Nanobody design against a possible phosphohistidine phosphatase

The target was a possible phosphohistidine phosphatase from Pasteurellaceae, perhaps a single domain of the protein.

Target sequence: MNIWIMRHGEAGFNAATDSERPLTENGRKTAYKQGQWLAKRFLEQSIVPDKVIVSPYLRAQQTFEALNEGMQAVDFKRNLVNSSIEIWEGVTPGGDPENVKNYLDFLREEGAKNILIISHLPLVYDLVVSLTQHQDSVHFYPAVIAEIDWKTDFGKVSAIEYP

Starting nanobody (VHH): QVQLVESGGGVVQPGRSLRLSCAASGFTSSIFITGWYRQAPGKQRELVARILEGSLTPNYADSVKGRFTISRDNSKNTMYLQMNSLKPEDTAVYYCAAVLFDSSGKLKPHWGQGTQVTVSS

Computed backbone of the complex, before any changes:
């Protein structure tokens, strides 16, 4: 199974609640750029994600929107809207990385091969550590994407793209 | 004991609708995934639709998107599958599923007995 783990783009503080904090203009631009990279990565590997898992928080939703726009700019006929999209509270900042890992293992047992996750610190960091059994870690600045090759009991970080 | 009871199966003409129900009881912990699977003769059991705990976006098989709707009544521990625009290819035994963590932390499915759906002219 291949897993792309993305932290949401840069977010502002002009919101009534944390979950409603929107992307900044820069946050949207960097997510768009990351979408262009991800589309090229998927084209090179002839990949379409089986599932996209996105936090319900506004900044994660807006990151997904900008990411998908960036992907369409590279491949007009390709977008994530046709993928299985799951808005899941389990990938909010307070999410349990073991619950996420166990869900990914369940999906792998059902034959899922390619999964994109858009989430937050600390969960994106903790999930990489858990998937790699403490062998790797990634510094998740806003909009960073880590690619994990999870073929065995050990995941391996196979690529990192900084915006 | 974990118990899942399906109802609402039957024989219908193409283009018609059916609604399946699944009553769940005997759970000592939260259900992580609830859903519907189906098995046609000579084929493997396949996902139809499911709801992940804490998800607002049900997961559907491509073959049923736009035609089938999964819903849940948490107050009754009951899950539904609304099946519209039925096709002969939808003919199968439909199973209700509940997926929970076992004592080792692995997700383990529990199955109902199944209900037959036959779409035939």
């Amino acid at each position: 199974m291949n897993i792309w783990i993305m932290r949401h783009g840069e977010a502002g503080f002009n919101a009534a609640t944390d979950s409603e904090r929107p992307l900044t203009e820069n946050g949207r631009k960097t997510a768009y750029k990351q979408g262009q990279w991800l589309a090229k990565r998927f084209l090179e590997q002839s990949i379409v994600p089986d599932k996209v898992i996105v936090s319900p928080y506004l900044r994660a939703q807006q990151t997904f929107e900008a990411l998908n726009e960036g992907m369409q700019a590279v491949d007009f006929k390709r977008n994530l809207v046709n993928s299985s999209i799951e808005i899941w509270e389990g990938v909010t900042p307070g999410g349990d990385p073991e619950n996420v890992k166990n869900y990914l293992d369940f999906l792998r047992e059902e034959g899922a091969k390619n999964i994109l996750i858009i989430s937050h610190l600390p969960l994106v960091y903790d999930l990489v550590v858990s998937l790699t059994q403490h062998q790797d870690s990634v510094h998740f600045y806003p909009a960073v994407i880590a690619e994990i090759d999870w073929k065995t009991d050990f995941g391996k970080v196979s690529a990192i793209e900084y915006p | 004991q974990v118990q899942l009871v399906e109802s609402g199966g039957g024989v219908v003409q193409p283009g018609r609708s059916l609604r399946l129900s699944c009553a769940a009881s005997g759970f000592t912990s939260s259900i992580f995934i609830t859903g519907w699977y189906r098995q046609a003769p000579g084929k493997q059991r396949e996902l139809v639709a499911r709801i992940l705990e804490g998800s607002l976006t049900p997961n559907y098989a491509d073959s049923v998107k736009g035609r089938f709707t999964i819903s849940r009544d948490n107050s009754k521990n009951t899950m539904y599958l609304q099946m519209n625009s039925l096709k002969p290819e939808d003919t199968a035994v439909y199973y209700c599923a509940a997926v929970l963590f076992d004592s080792s932390g692995k997700l383990k499915p529990h199955w109902g007995q199944g209900t037959q759906v036959t779409v035939s002219s």

Numbering runs sequentially along each chain, without an antibody scheme. The site on the target included strand residues K51 and I85 to W88, the loop residue E89, and a helical face from N99 to E110 bearing the aromatic rings of Y103 and F106. In the starting model, the binder's CDR2 lay along the strand, while CDR1, CDR3 and framework Y37 met the helix. All structures and outcomes here were computed, and none was confirmed by experiment. Each design was compared with the working design, the best one up to that point.

1. I33L+G54L made predicted binding far weaker. In CDR1, I33 had rested against target Y103 and F106, whereas leucine reached only F106. In CDR2, G54 had formed a backbone-to-backbone hydrogen bond with target E89, but leucine merely grazed W88 and E89. Hydrogen bonds from binder E53, L56 and T57 to target W88 and I87 also disappeared, suggesting that the loop had loosened from the strand. The effects of the two changes could not be separated.

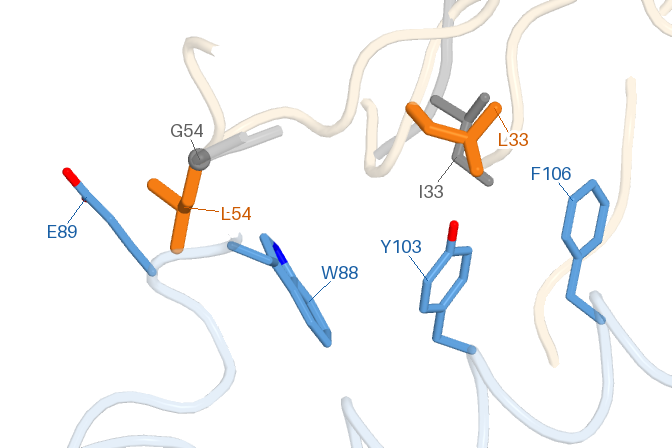
I33L+G54L with target W88, E89, Y103 and F106, showing old side chains in gray, new ones in orange and target residues in blue. Here and below, any dashes link polar atoms that lie close in one sampled model; the discussion ignores those that don't recur across predictions.

2. G54F was predicted to be strongly deleterious. Phenylalanine kept the backbone hydrogen bond to target E89 and added packing against that residue, so the contacts did not explain the result. Glycine can adopt backbone angles that strain other residues, and the loop may have depended on that freedom.

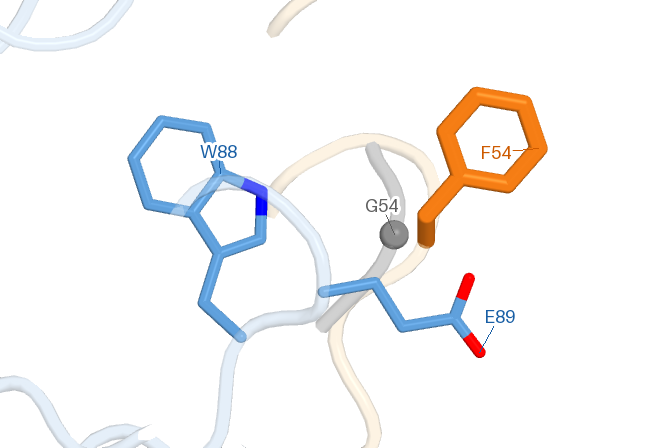
G54F beside target W88 and E89.

3. L52P came out far behind in the prediction. This CDR2 leucine had touched target E86, W88 and Y103, bridging strand and helix, and the variant could not be placed reliably on the target. Proline has less reach, lacks an amide hydrogen and restricts the backbone, any of which might have disturbed the bridge.

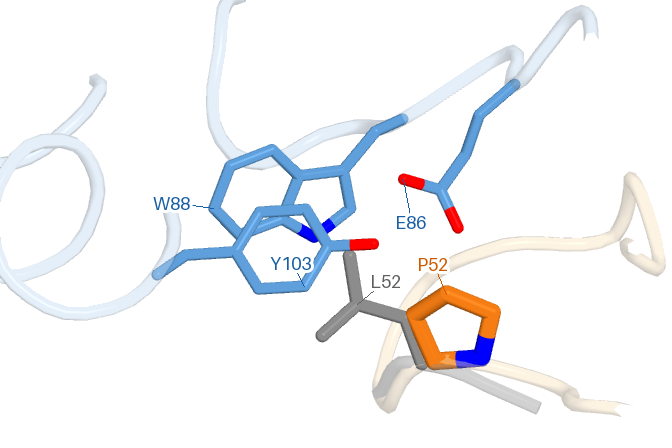
L52P laid onto the earlier design's pose, with target E86, W88 and Y103.

4. With G54I, the nanobody was much less likely to bind, by the model. No dependable pose emerged, leaving the fate of the bond to target E89 unknown. Isoleucine branches close to the backbone and would plausibly fit poorly in a turn shaped around glycine.

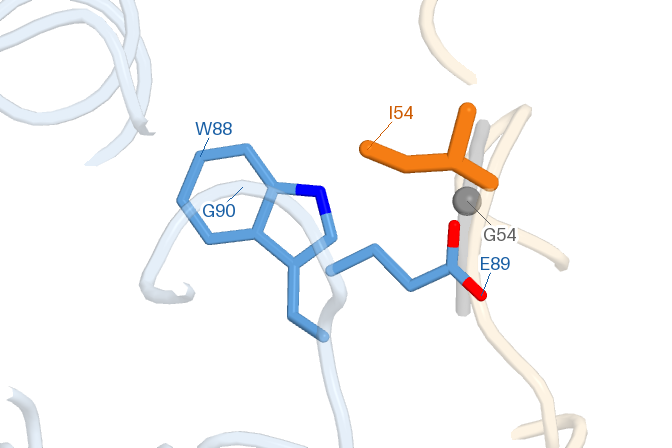
G54I near target W88, E89 and G90.

5. S55R gave much weaker predicted binding. The CDR2 serine had sat against target E86 and hydrogen-bonded to the backbone of I87. Arginine could in principle pair with a nearby glutamate, but the model found no convincing arrangement of the complex. A long side chain probably could not replace a short one so close to the strand.

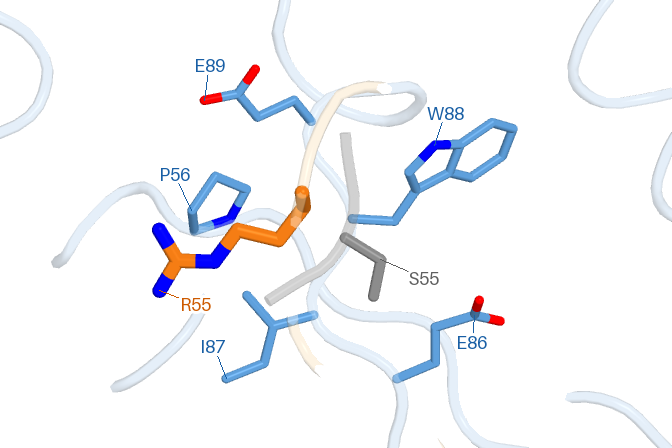
S55R with target P56, E86, I87, W88 and E89.

6. L52R+S55R fell far behind the working design in the prediction. The binder's placement was uncertain, so no new contacts could be assigned. S55R alone had already been enough for a large loss, which left the effect of L52R unresolved, although it put a charge where leucine had met the rings of target W88 and Y103.

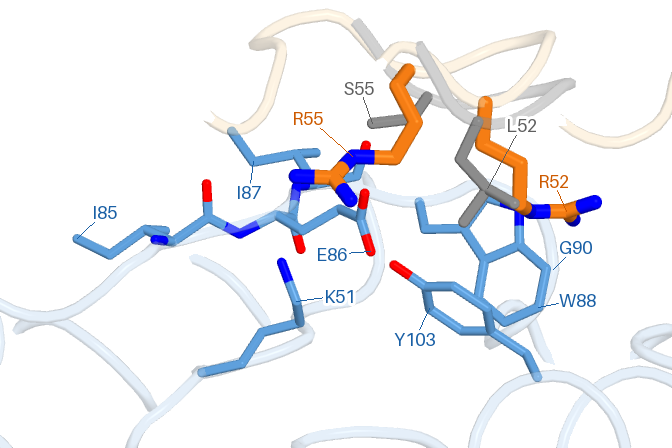
L52R+S55R laid onto the earlier design's pose, with target K51, I85, E86, I87, W88, G90 and Y103.

7. G54A was predicted to be highly deleterious. Adding just a methyl group to the residue that had bonded to target E89 left the complex without a reliable pose. Since small and large replacements had both fared badly, a need for glycine's backbone flexibility seemed a better explanation than bulk alone.

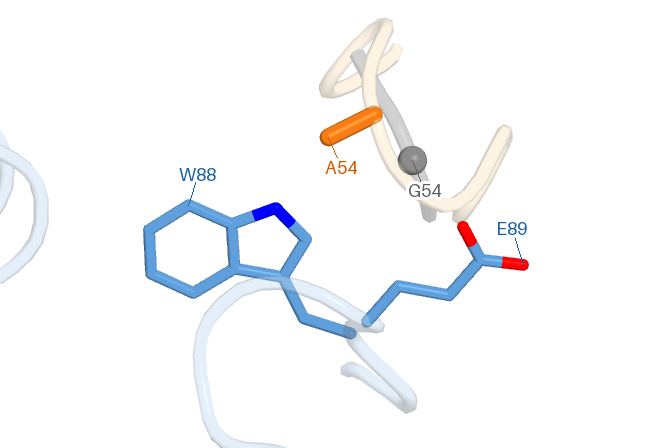
G54A laid onto the earlier design's pose, beside target W88 and E89.

8. F101S+P109R came out ahead in the prediction and became the working design. In CDR3, serine gave up the packing of F101 against target N99 and N102, while arginine reached target F106 from a position where proline had made no lasting contact. Elsewhere, binder R50 gained contact with target F106, and binder S55 gained a hydrogen bond to E86. Binder L107 shifted from target F106 to N102, and binder L52 lost touch with E86. Different coverage of F106 may have helped, but neither change was tested alone.

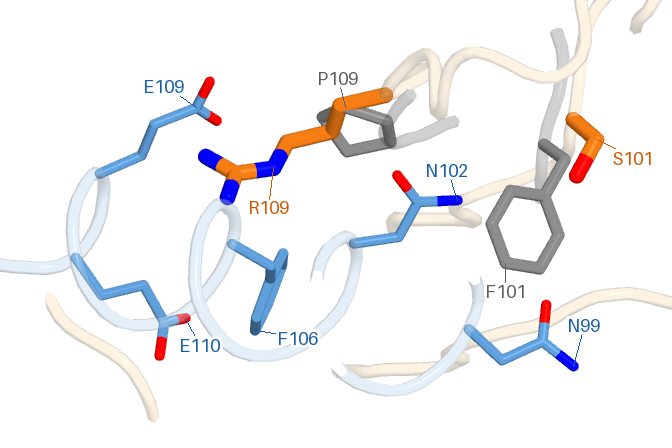
F101S+P109R with target N99, N102, F106, E109 and E110.

9. V99I strengthened predicted binding and was carried forward. Both side chains at this CDR3 position lay against target F106, and isoleucine's extra carbon probably filled the space beside the ring more fully. Binder F32 also traded its contact with target W88 for one with N102.

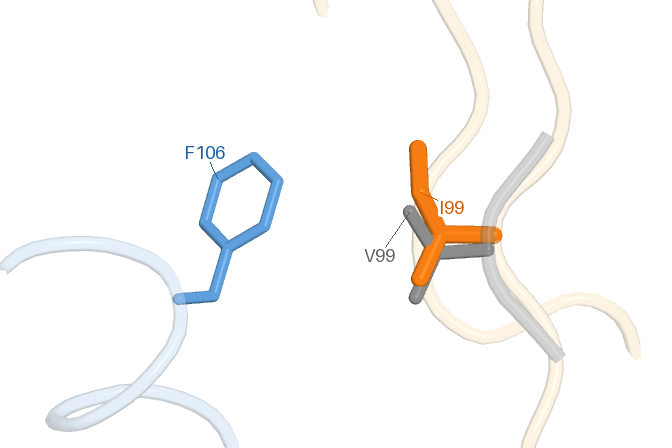
V99I beside target F106.

10. I33L+R109V was far less likely to bind, by the model. Leucine retained isoleucine's contacts with target Y103 and F106. Binder R109 had only brushed target F106 and E110 in the working design, and valine made no consistent contact. Binder F32 lost target N102, binder T57 lost E86, and binder R50 lost a hydrogen bond to Y103. Both designs containing I33L had done badly, hinting that isoleucine's shape mattered, though each carried another change.

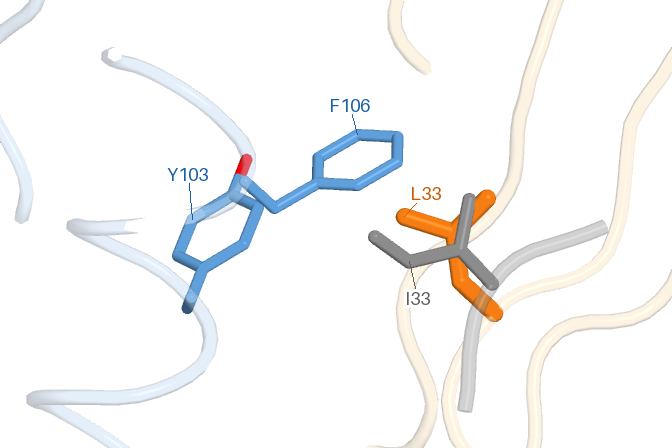
I33L against target Y103 and F106.

11. R50Y was predicted to be strongly beneficial and entered the working design. This CDR2 arginine had formed a salt bridge with target E110, but it also sat near the like charge of target K51. Tyrosine kept the hydrogen bond to target Y103 and the contact with F106, and added packing against Y103. Framework L47 of the binder also settled against target F106 and E110. Relief of repulsion and better aromatic packing apparently outweighed the lost salt bridge.

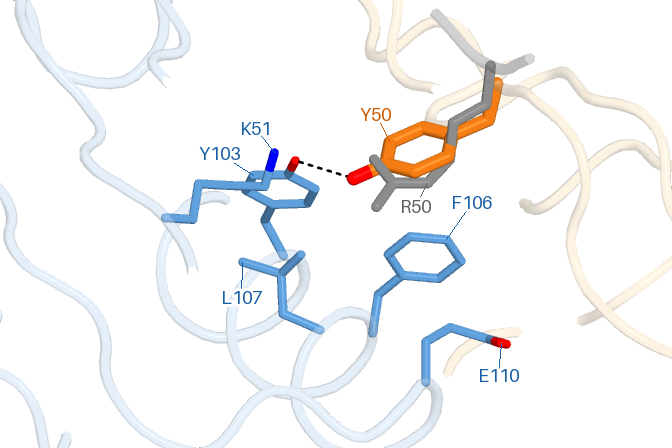
R50Y among target K51, Y103, F106, L107 and E110.

12. Predicted binding was far weaker with S55F. Serine had hydrogen-bonded to target E86 and the backbone of I87, whereas phenylalanine offered only packing against E86 and W88. Binder L56 and T57 lost their hydrogen bonds to the I87 backbone too, and T57 no longer touched E86. The ring seemed to have pried CDR2 away from the strand.

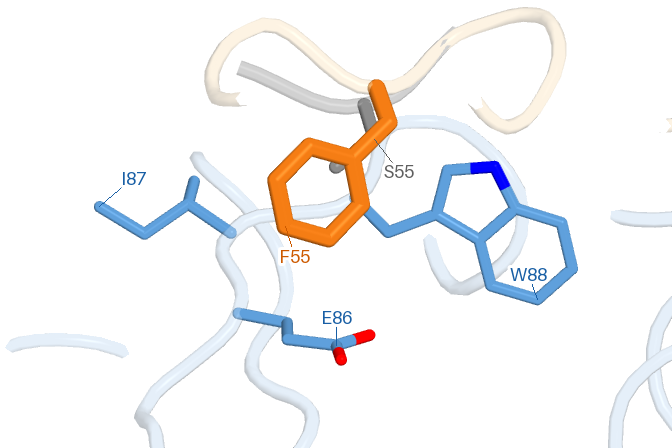
S55F with target E86, I87 and W88.

13. I99V+S101H was predicted to be neutral and was not kept. Valine made only glancing contact with target F106, where isoleucine had packed. Histidine touched target N102, as serine did in the working design, and added a hydrogen bond to it. Given the earlier benefit of V99I, a loss and a gain may have cancelled.

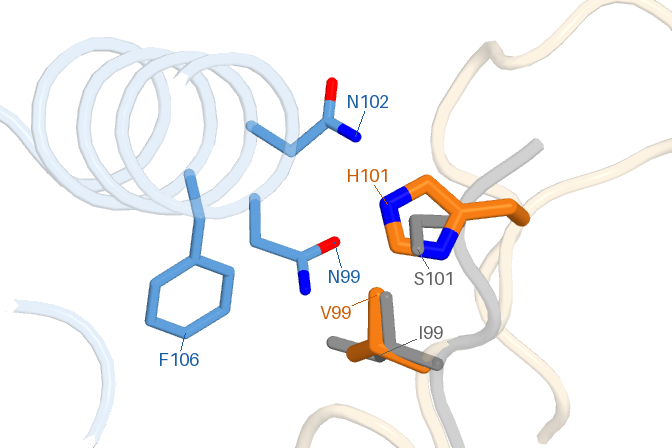
I99V+S101H with target N99, N102 and F106.

14. S55K came out behind in the prediction. Lysine lay against target E86 without forming a salt bridge, and serine's hydrogen bonds were gone. Binder L56 lost both its backbone bond and its packing with target I87, although binder F32 regained W88. The setback was smaller than with arginine or phenylalanine, but all three suggested that this position needed a small hydrogen-bonding side chain.

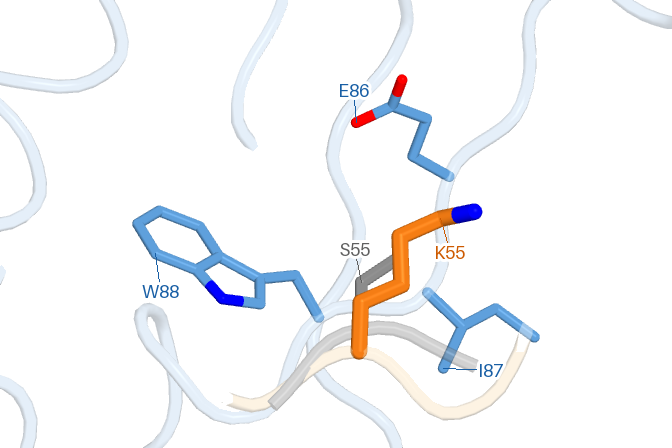
S55K beside target E86, I87 and W88.

15. G105N+R109P left predicted binding about the same, and the working design stood. In CDR3, G105 had skimmed target N102 and D105, while asparagine touched E98 and made a backbone hydrogen bond to N102. Binder R109 had by now formed salt bridges with target E109 and E110 and leaned on F106, all of which proline gave up. Either asparagine compensated or those contacts contributed little.

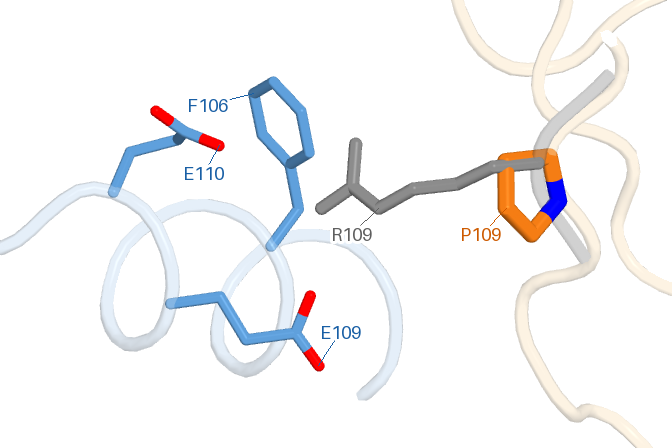
R109P near target F106, E109 and E110.

16. R109Y was about as likely to bind as the working design, by the model, and was not adopted. A hydrogen bond to target E109 replaced arginine's salt bridges and its packing on F106, and binder F32 lost contact with target N99. The salt bridges therefore seemed dispensable, as ion pairs often are where water competes for them.

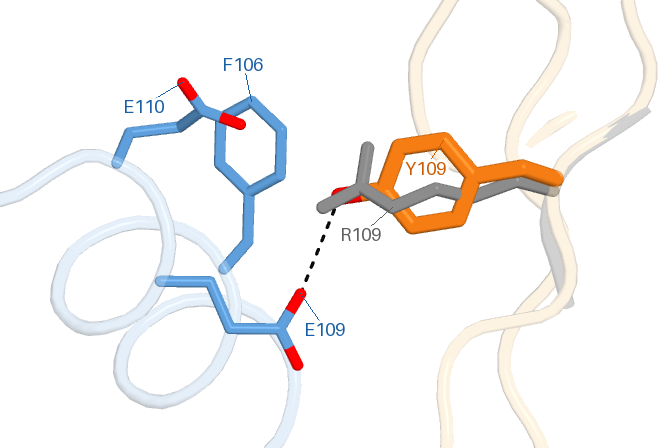
R109Y with target F106, E109 and E110.

17. Y50R+G105H was predicted to be strongly deleterious. Arginine recovered its salt bridge with target E110 but again approached the positive charge of K51. Binder L47 lost target F106 and E110, and binder F32 lost N99. Histidine, in place of the lightly touching glycine, met target E98 and hydrogen-bonded to N99 and, through its backbone, N102. Since R50Y alone had brought a large gain, its reversal was the likelier cause.

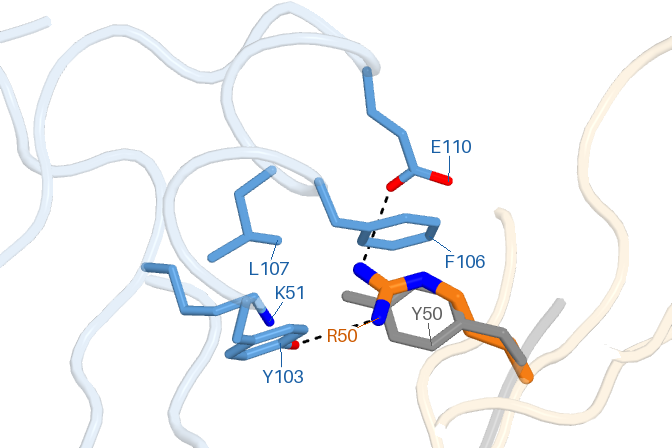
Y50R among target K51, Y103, F106, L107 and E110.

18. R109H came out about level in the prediction, so arginine stayed. Histidine scarcely reached target E109 and kept neither the salt bridges nor the contact with F106, while binder F32 picked up target W88. This again suggested that binder position 109 carried little of the interface at this stage.

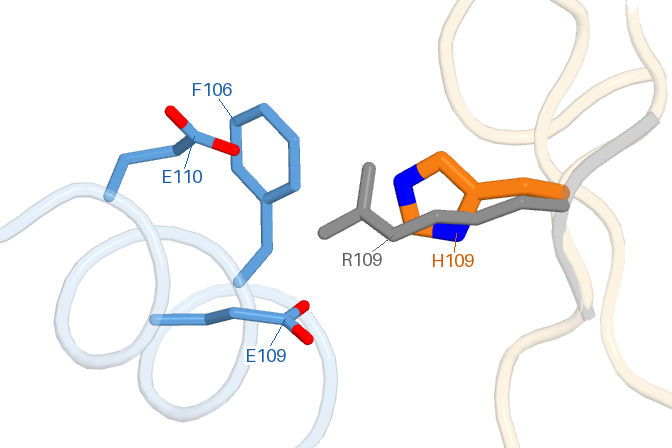
R109H beside target F106, E109 and E110.

The best overall was design 11, which carried R50Y+V99I+F101S+P109R. Its predicted binding was far stronger than that of the starting nanobody, and its interface was modelled with confidence.

Final sequence: QVQLVESGGGVVQPGRSLRLSCAASGFTSSIFITGWYRQAPGKQRELVAYILEGSLTPNYADSVKGRFTISRDNSKNTMYLQMNSLKPEDTAVYYCAAILSDSSGKLKRHWGQGTQVTVSS

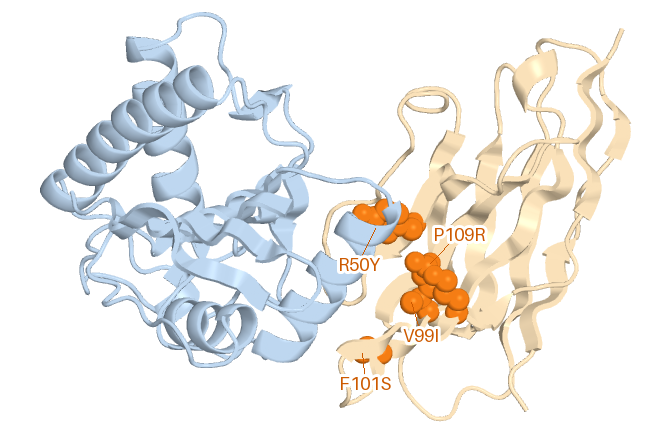
The whole final complex, with the target in pale blue, the binder in pale orange and the side chains that differ from the start as orange spheres.

Along the target's strand, the predictions favored a close-fitting CDR2, with binder E53 to T57 hydrogen-bonding to target E86 to E89, largely through backbone atoms. This called for glycine at binder position 54 and a small, polar serine at 55, with hydrophobic L52 spanning target W88 and Y103. On the helix, they favored uncharged packing around target Y103 and F106, supplied by binder I33, I99 and a hydrogen-bonding aromatic at 50, with support from F32 and L47. Binder position 109 tolerated several side chains, and 101 and 105 appeared adaptable, though they were changed only in pairs. The predictions argued against any side chain at 54, long or bulky residues at 55, proline at 52, arginine at 50 beside target K51 and, less certainly, leucine at 33.